Biochemist: I have a nanobody and a target, a single-stranded DNA-binding protein from Pseudomonadota, and I want to know what makes a better binder here.
Target: MQKNVFIGNLARAVAVTGTGDRAVARFTLIANEYAGKDKETGKTRERSVAIQFTAFRSKAEAIAKNAMRGDQLIVDYRVENNEYEKAGEIVYGYNFILEDFVFGAPGKEKREQFSRAG
Starting nanobody: EVQLVESGGGQVETGGSLRLSCQASGSISSQRVFAWFRQRPGKEREFVATIIIKSGATTYGSSVKGRFTISRDNAKSTVYLQMNSLKPEDTAVYYCYAGRGFSRSWGQGTQVTVSS

Predicted starting complex, target first:
Amino acid sequence: MQKNVFIGNLARAVAVTGTGDRAVARFTLIANEYAGKDKETGKTRERSVAIQFTAFRSKAEAIAKNAMRGDQLIVDYRVENNEYEKAGEIVYGYNFILEDFVFGAPGKEKREQFSRAG
Amino acid sequence: EVQLVESGGGQVETGGSLRLSCQASGSISSQRVFAWFRQRPGKEREFVATIIIKSGATTYGSSVKGRFTISRDNAKSTVYLQMNSLKPEDTAVYYCYAGRGFSRSWGQGTQVTVSS
């Protein structure tokens, strides 16, 4: 039904709420994509795409424990509807639910950590 | 831990094509993700393409989208990168990557050189 993959860099450190089966973490990945060239400078323009993902249970704990700001993650996810009422109006939104993840290239901060740790 | 061996690199002229292969030591279904990364001269390793093994979902770096295609052959335990319309800026060492949770496995790399 859905075939979803996103690759991006972690925008900030991840906090988890709850533990075990009740653990939840929300985290934002940022991808920079080619958006043509600037007419005046000839330099490449980029457009950022940011998606907030929701992780549950062991995956929430794993990301919060092991991922650092700037780390690249490759995520498998599903999209779910998220409809709610705000100020008397129905808001039609989406949740991006993490199915699985792996690390891609380490970010600068983690590369420095690996160098010191050996 | 899976071992990865790349092949298919070499020298090609601008506009040409190459197909890289990545042979895995075990079933590729034991991994969650396969990907290709590259390291261009003087640059950090950068993302090129990935495939989610379970779903077959793929995505690409913006500089290669429409020109490169990642694929797999489960029976041969092999992941491929078809590179078409090659440009000098595609010159790099290309690395196969396999990921599962915190486990990351990298191949030794294969050189691709695109001449003008």
């Amino acid at each position: 039904m859905q075939k979803n993959v996103f690759i991006g860099n972690l925008a900030r450190a991840v906090a988890v709420t709850g533990t075990g089966d009740r653990a939840v973490a929300r985290f934002t990945l940022i991808a920079n994509e080619y958006a043509g060239k600037d007419k005046e400078t000839g330099k490449t323009r980029e457009r950022s795409v940011a998606i907030q993902f929701t992780a549950f249970r062991s995956k929430a704990e794993a990301i919060a424990k092991n991922a650092m700001r700037g780390d690249q993650l490759i995520v498998d996810y599903r999209v779910e509807n998220n409809e709610y009422e705000k100020a008397g109006e129905i808001v039609y939104g989406y949740n991006f639910i993490l199915e699985d993840f792996v690390f891609g290239a380490p970010g600068k901060e983690k590369r420095e950590q690996f160098s010191r740790a050996g | 831990e899976v071992q990865l061996v790349e092949s298919g690199g070499g020298q090609v002229e601008t506009g040409g094509s190459l197909r890289l292969s990545c042979q895995a030591s075990g079933s590729i279904s034991s991994q969650r993700v396969f990907a290709w990364f590259r390291q261009r001269p003087g640059k950090e390793r950068e993302f090129v393409a990935t495939i989610i093994i379970k779903s077959g979902a793929t995505t690409y770096g913006s500089s290669v989208k429409g020109r490169f295609t990642i694929s797999r052959d489960n029976a041969k335990s092999t992941v491929y990168l078809q590179m078409n319309s090659l440009k000098p800026e595609d010159t790099a060492v290309y690395y196969c990557y396999a990921g599962r949770g915190f486990s990351r496995s990298w191949g030794q790399g294969t050189q691709v050189t695109v001449s003008s």
Both chains are numbered sequentially, not by an antibody scheme. Where does the nanobody sit?

Structural biologist: Mostly on target strands, around Ile74, Asp76 and Phe101 to Gly104, with the loop at Lys3 to Val5 on one side and helix residues Ala62 and Asn66 on another. CDR2 covers the loop, CDR3 covers Phe101 to Gly104 and the helix, and CDR1 faces Asp100 and Val102. Every structure and outcome here comes from a prediction model; no assay has measured any of it.

Biochemist: Start in CDR2, with I52Y and T59F together. Ile52 packs against the target's Val5 and Asp76, and Thr59 also rests on Val5. Tell me plainly whether the pair helps or harms binding.

Structural biologist: Harms, by a wide margin in the prediction. The model finds no pose it trusts, so there are no new contacts to read. Perhaps two bulky rings are too much beside Val5, but the pair doesn't show which mutation matters. The start stays the running best.

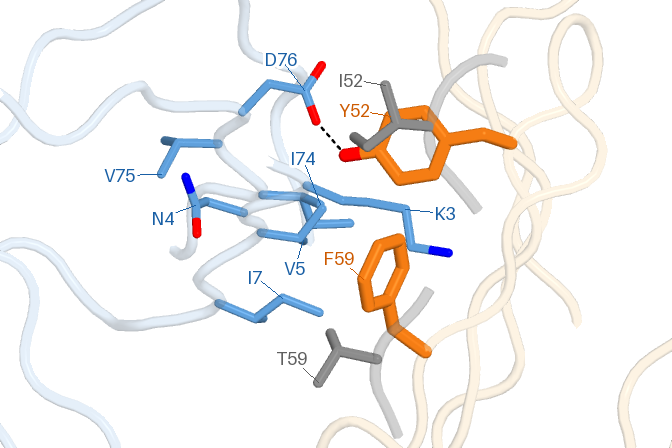
Close-up of I52Y and T59F near Lys3, Asn4, Val5, Ile7, Ile74, Val75 and Asp76, with old side chains gray, new ones orange and target residues blue. Here and below, any dashes link polar atoms that lie close in one sampled model; the text goes by what most predictions agree on, which may be fewer bonds.

Biochemist: Next, A35W with Y97N. Ala35, in CDR1, only grazes Ile74; Tyr97, in CDR3, hydrogen-bonds through its side chain to the backbone of Phe103. Could I trouble you to assess whether this makes a better or a worse binder?

Structural biologist: A much worse binder, as predicted. The complex has no reliable placement. Tryptophan is far larger than alanine, so crowding is a plausible cause, though Y97N may share the blame. The running best is unchanged.

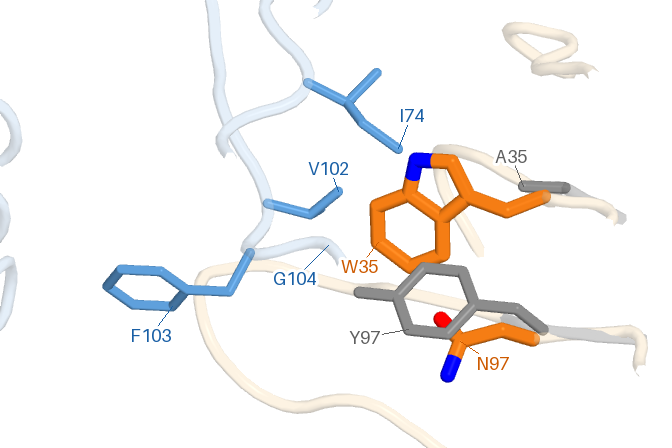
Close-up of A35W and Y97N, the variant laid onto the earlier design's pose, with Ile74, Val102, Phe103 and Gly104.

Biochemist: Now T59V and F102V. Thr59 packs on Val5, while Phe102, in CDR3, covers Ala62, Asn66, Phe101 and Phe103. Choose one label: beneficial, detrimental, or neutral.

Structural biologist: Detrimental, a plain predicted loss. The pose shifts: Val59 moves to Ile7, and Val102 has only slight contact with Asn66 and Phe103. Arg32 gains Val102 and Ile52 gains Ile74, but Thr50 loses Ile74, Ile52 loses Asp76 and Ala57 loses Lys3. Valine is probably too small to cover what phenylalanine covered. Neither mutation is kept.

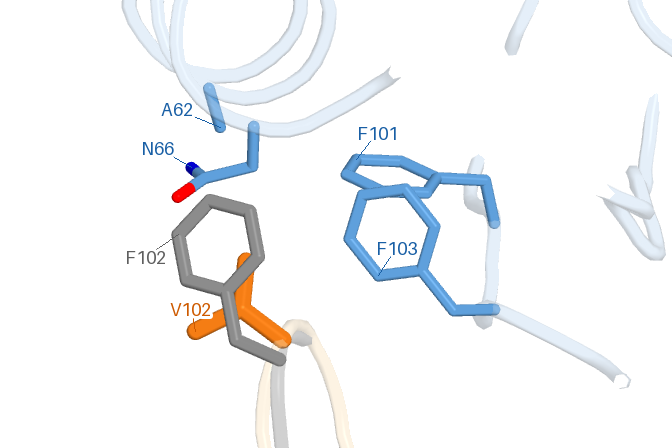
Close-up of F102V with Ala62, Asn66, Phe101 and Phe103.

Biochemist: Consider S55R in CDR2 and G99P in CDR3. Ser55 lightly touches Lys3, and Gly99 lightly touches Val102. Quick sanity check: gain, loss, or wash?

Structural biologist: Loss, and a large one by prediction. No dependable pose emerges. Proline stiffens a chain where glycine is flexible, which may disturb CDR3, but S55R could matter as much. The running best stands.

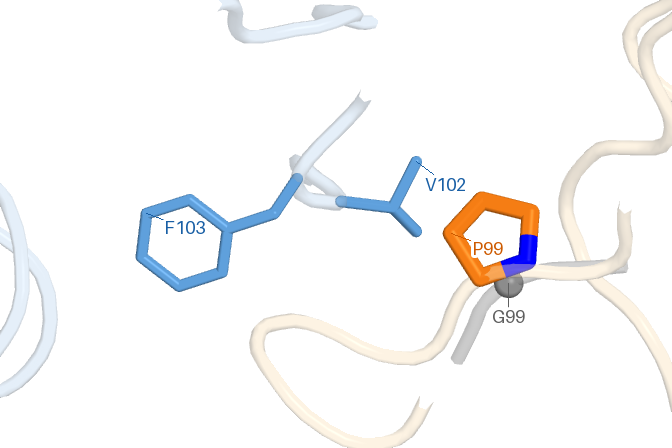
Close-up of G99P, the variant laid onto the earlier design's pose, with Val102 and Phe103.

Biochemist: What about V33L and A57S? Val33, in CDR1, packs on Ile74 and Val102; Ala57, in CDR2, packs on Lys3, Asn4 and Val5. Does the pair help or harm?

Structural biologist: It harms, severely, in the model's estimate. The prediction can't place the binder with confidence. Both changes are modest, and nothing in the contacts explains so large a drop. The start remains the running best.

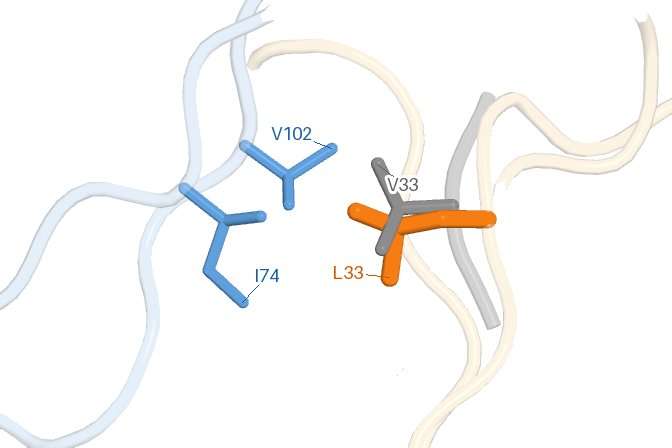
Close-up of V33L with Ile74 and Val102.

Biochemist: A single mutation, then: R32S in CDR1. Arg32 packs on Asp100 and forms a salt bridge with it. Does losing that charge give a better or a worse binder?

Structural biologist: A better binder, as predicted. Ser32 replaces the salt bridge with a hydrogen bond to Asp100. A short polar side chain may be all that Asp100 needs, though the contacts alone don't show why it beats arginine. R32S is carried forward.

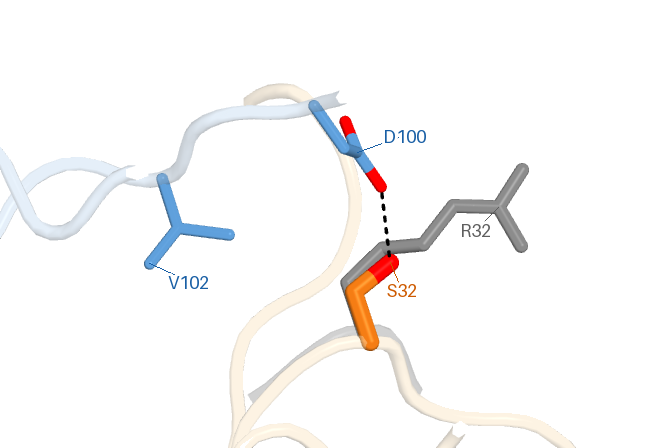
Close-up of R32S with Asp100 and Val102.

Biochemist: On that new running best, T50N and R104S. Thr50, in CDR2, packs on Ile74. Arg104, in CDR3, packs on Phe103, and its side chain hydrogen-bonds to the backbone of Gly104. Beneficial, detrimental, or neutral?

Structural biologist: Detrimental, strongly so in the prediction. The binding pose is lost. Asparagine is more polar than threonine and probably suits Ile74 less well, but R104S can't be cleared. Neither is kept.

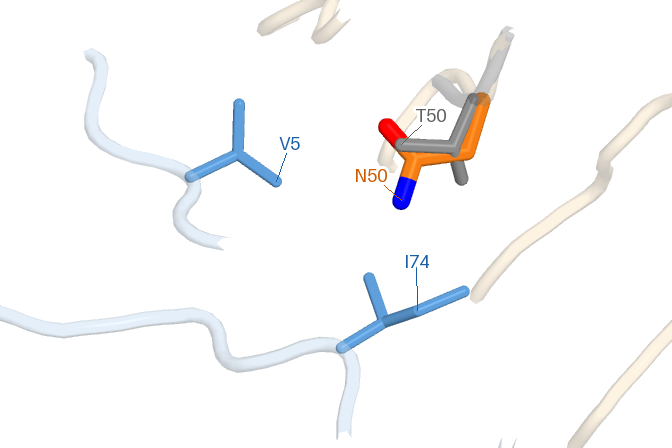
Close-up of T50N, the variant laid onto the earlier design's pose, with Val5 and Ile74.

Biochemist: Try I52N with G99R. Ile52 still packs on Val5 and Asp76, and Gly99 still has only a light touch on Val102. Gain, loss, or wash?

Structural biologist: A large loss, by prediction, and the binder settles in a different pose. There, Asn52 hydrogen-bonds to the backbone of Gly104, while Arg99 packs on Ile74 and Val102 and forms a salt bridge with Asp76. Those polar contacts apparently don't make up for the lost hydrophobic side chain at 52. The running best holds.

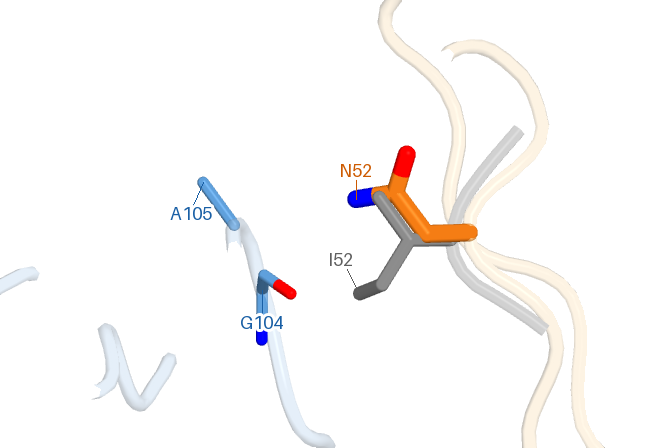
Close-up of I52N, the old binder laid onto the new pose, with Gly104 and Ala105.

Biochemist: Y97F alone. In the running best, Tyr97 packs on Val102 and its side chain hydrogen-bonds to the backbone of Phe103. Does removing the hydroxyl help or harm?

Structural biologist: Neither, really; predicted binding is about the same. Phe97 keeps Val102 but loses the hydrogen bond. Meanwhile the backbone of Gly101 gains hydrogen bonds with the backbones of Phe101 and Phe103, which may offset the loss. Y97F isn't adopted on its own.

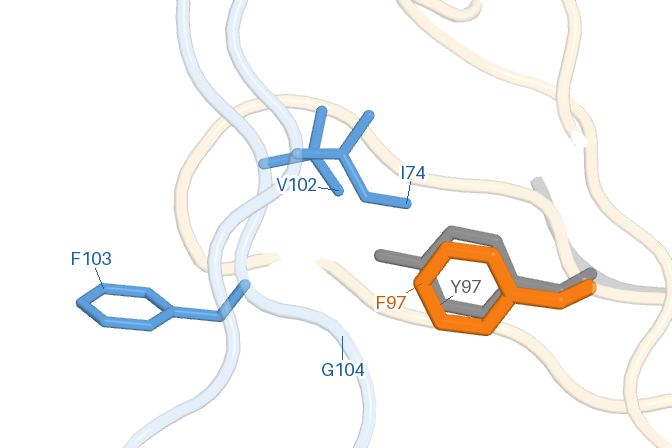
Close-up of Y97F with Ile74, Val102, Phe103 and Gly104.

Biochemist: Then Y97F together with F102I, again on the running best with Ser32. Tyr97's contacts are as before, and Phe102 packs on Ala62, Asn66, Phe101 and Phe103. A better or a worse binder?

Structural biologist: A better one, according to the prediction. Ile102 keeps Asn66, Phe101 and Phe103 and gives up Ala62; Phe97 and Gly101 behave as they did with Y97F alone. Since that mutation alone is neutral, the gain seems to depend on F102I, at least alongside Phe97. Isoleucine is smaller than phenylalanine but still hydrophobic, which may suit this patch. Both are carried forward.

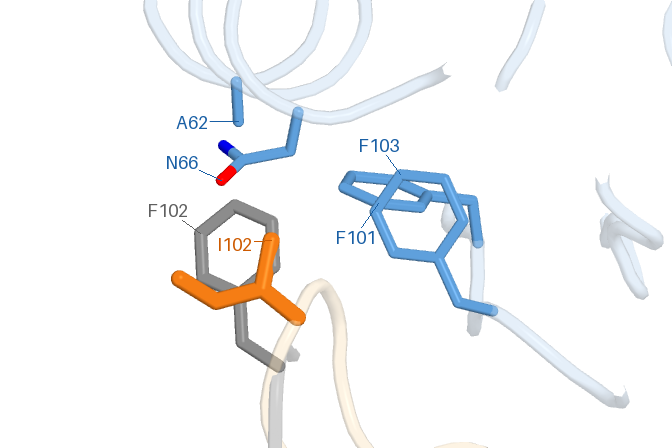
Close-up of F102I with Ala62, Asn66, Phe101 and Phe103.

Biochemist: Back to CDR2 with I52K and A57Q. Ile52 packs on Val5 and Asp76; Ala57 packs on Lys3, Asn4 and Val5. Which label: beneficial, detrimental, or neutral?

Structural biologist: Detrimental, with a large predicted drop. Lys52 does form a salt bridge with Asp76, but it leaves Val5, and Gln57 keeps only Lys3. Thr50 loses Ile74 and Thr59 loses Val5, while Arg104 sits near the like charge of Lys110. New contacts from Phe37 to Gln72 and from Ser62 to the backbone of Tyr34 don't rescue it. Losing hydrophobic cover over Val5 probably costs more than the new charge pair returns. The running best stays.

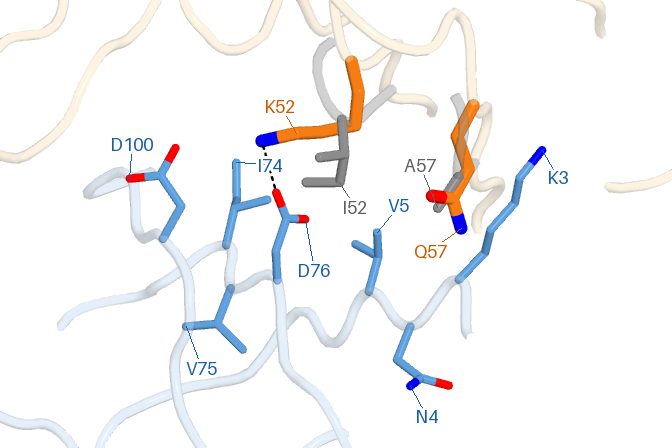
Close-up of I52K and A57Q with Lys3, Asn4, Val5, Ile74, Val75, Asp76 and Asp100.

Biochemist: A35F and I102W add two rings. Ala35 just brushes Ile74, and Ile102 packs on Asn66, Phe101 and Phe103. Gain, loss, or wash?

Structural biologist: Loss, again a large one in the prediction, with no trustworthy pose. Both side chains grow considerably, so crowding is a fair inference, but not at which position. Neither goes forward.

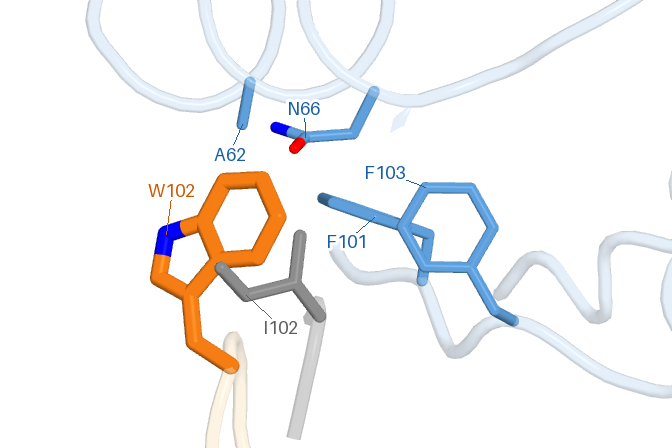
Close-up of I102W with Ala62, Asn66, Phe101 and Phe103.

Biochemist: I52L is gentler. Ile52 packs on Val5 and Asp76. Does swapping one aliphatic side chain for another help or harm?

Structural biologist: Neither; the predicted binding is comparable. Leu52 keeps both Val5 and Asp76, although Thr50 loses Ile74. The two side chains match in size and hydrophobicity, which likely explains the tie. Ile52 stays in the running best.

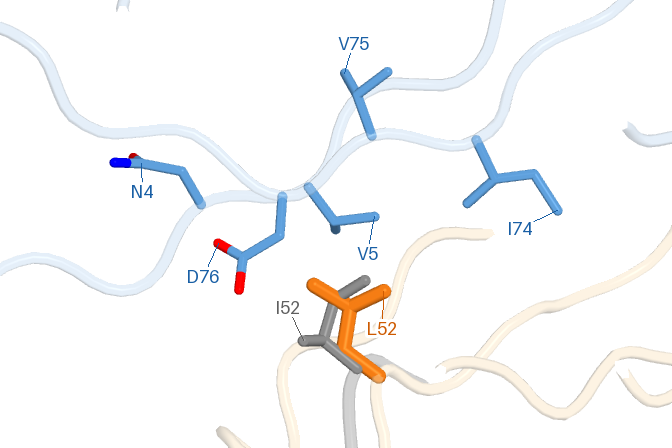
Close-up of I52L with Asn4, Val5, Ile74, Val75 and Asp76.

Biochemist: Now V33A and R104N. Val33 packs on Ile74 and Val102; Arg104 packs on Phe103 and hydrogen-bonds through its side chain to the backbone of Gly104. Does the pair make a better or a worse binder?

Structural biologist: A better binder, by prediction. Ala33 keeps only faint contact with Ile74 and Val102. Asn104 hydrogen-bonds to the backbone of Phe103 instead, and Phe37 gains Gln72. Asparagine's polar side chain may suit the exposed backbone there, but the two mutations aren't separated. Both are carried forward.

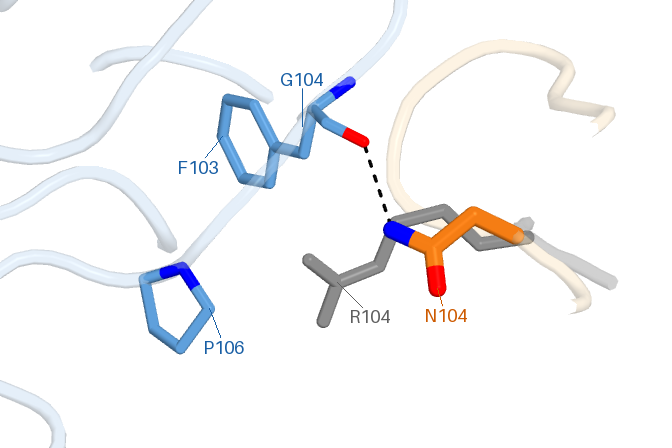
Close-up of R104N with Phe103, Gly104 and Pro106.

Biochemist: With those in place, S32P and G101N. Ser32 hydrogen-bonds to Asp100, and the backbone of Gly101 hydrogen-bonds with the backbones of Phe101 and Phe103. Beneficial, detrimental, or neutral?

Structural biologist: Detrimental, and heavily so in the model. The pose falls apart. Proline's side chain can't hydrogen-bond to Asp100, which may contribute, but G101N alters a second contact point. The running best is untouched.

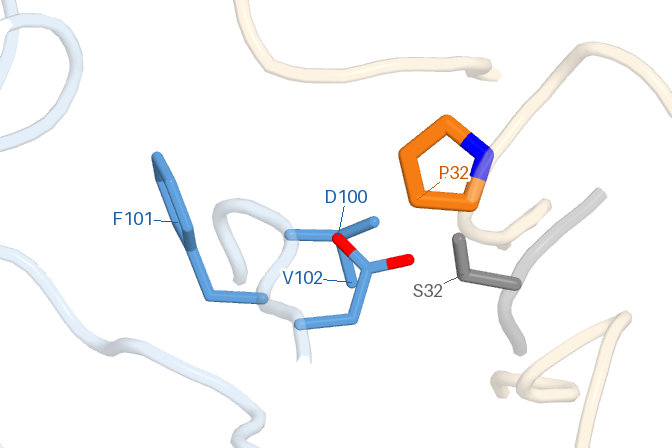
Close-up of S32P with Asp100, Phe101 and Val102.

Biochemist: A35E and R100H? Ala35 has a marginal contact with Ile74, and Arg100, in CDR3, has similarly slight ones with Phe101 and Val102. Gain, loss, or wash?

Structural biologist: Loss, and a big one as computed, with no believable placement. Glutamate brings a charge close to hydrophobic Ile74, a likely mismatch, though R100H may add to the damage. Nothing changes in the running best.

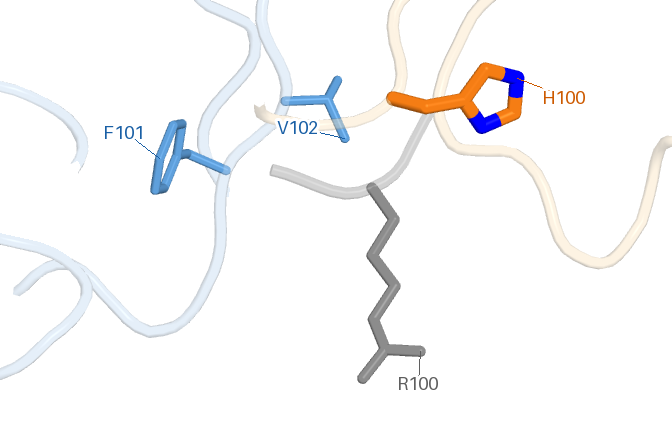
Close-up of R100H with Phe101 and Val102.

Biochemist: A33G with N104W. Ala33 barely reaches Ile74 and Val102, and Asn104's side chain hydrogen-bonds to the backbone of Phe103. Helpful or harmful?

Structural biologist: Harmful, by a large predicted margin; the model can't commit to a pose. Tryptophan is much bulkier than asparagine and may not fit, but the effect of A33G is unknown. Ala33 and Asn104 remain.

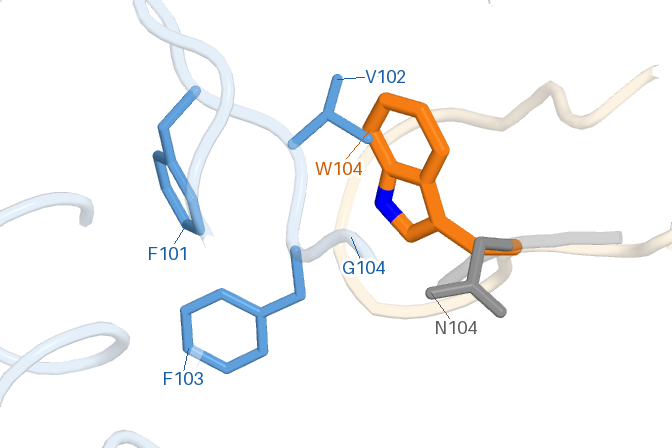
Close-up of N104W, the variant laid onto the earlier design's pose, with Phe101, Val102, Phe103 and Gly104.

Biochemist: I52Y with I102F. Ile52 packs on Val5 and Asp76, and Ile102 on Asn66, Phe101 and Phe103. A better or a worse binder?

Structural biologist: A worse one, plainly, in the prediction, despite more contacts. Tyr52 reaches Val5, Ile74, Val75, Asp76 and Asp100 and hydrogen-bonds to the backbones of Ile74 and Val102. Phe102 packs on Ala62, Ile63, Asn66, Ala67, Phe101 and Phe103. The contacts don't explain the loss. Neither mutation is kept.

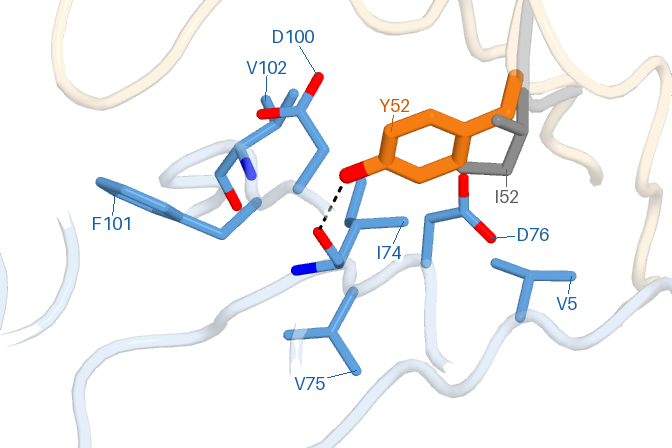
Close-up of I52Y with Val5, Ile74, Val75, Asp76, Asp100, Phe101 and Val102.

Biochemist: So which design is the overall best?

Structural biologist: The one combining R32S, Y97F, F102I, V33A and R104N, predicted to bind far better than the start.
Final nanobody: EVQLVESGGGQVETGGSLRLSCQASGSISSQSAFAWFRQRPGKEREFVATIIIKSGATTYGSSVKGRFTISRDNAKSTVYLQMNSLKPEDTAVYYCFAGRGISNSWGQGTQVTVSS

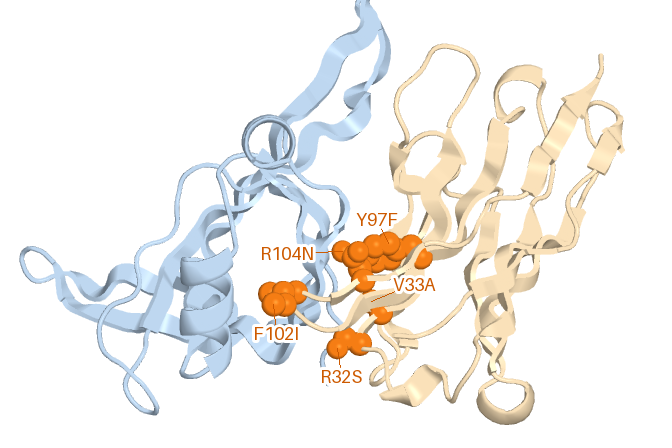
The whole final complex, with the target pale blue, the binder pale orange and the side chains that differ from the start shown as orange spheres.

Biochemist: What does this target want from a binder?

Structural biologist: The predictions favor a hydrophobic CDR2 over Val5, Ile74 and Asp76. Position 52 wants a medium aliphatic side chain: isoleucine and leucine are equivalent, while asparagine, lysine and tyrosine appear only in losing pairs. Thr50, Ala57 and Thr59 are best left alone, though their replacements were only tested in pairs.

In CDR1, a short polar side chain at 32 suits Asp100 better than arginine. Position 33 seems to favor alanine, with doubt, because every change there came with another. Ala35 should stay small: tryptophan, phenylalanine and glutamate all sit in badly losing pairs.

In CDR3, position 97 accepts tyrosine or phenylalanine against Val102. Position 102 favors isoleucine over Asn66, Phe101 and Phe103; valine, tryptophan and a return to phenylalanine all occur in losing pairs. Asparagine at 104 belongs to a winning pair, serine and tryptophan to losing ones. Keeping Gly99 and Gly101 is the cautious choice.

Above all, avoid chasing charge or contact count. Salt bridges to Asp76 appear in two badly losing variants, removing the one to Asp100 is predicted to help, and the variant with Tyr52 and Phe102 gains contacts yet is predicted to bind worse.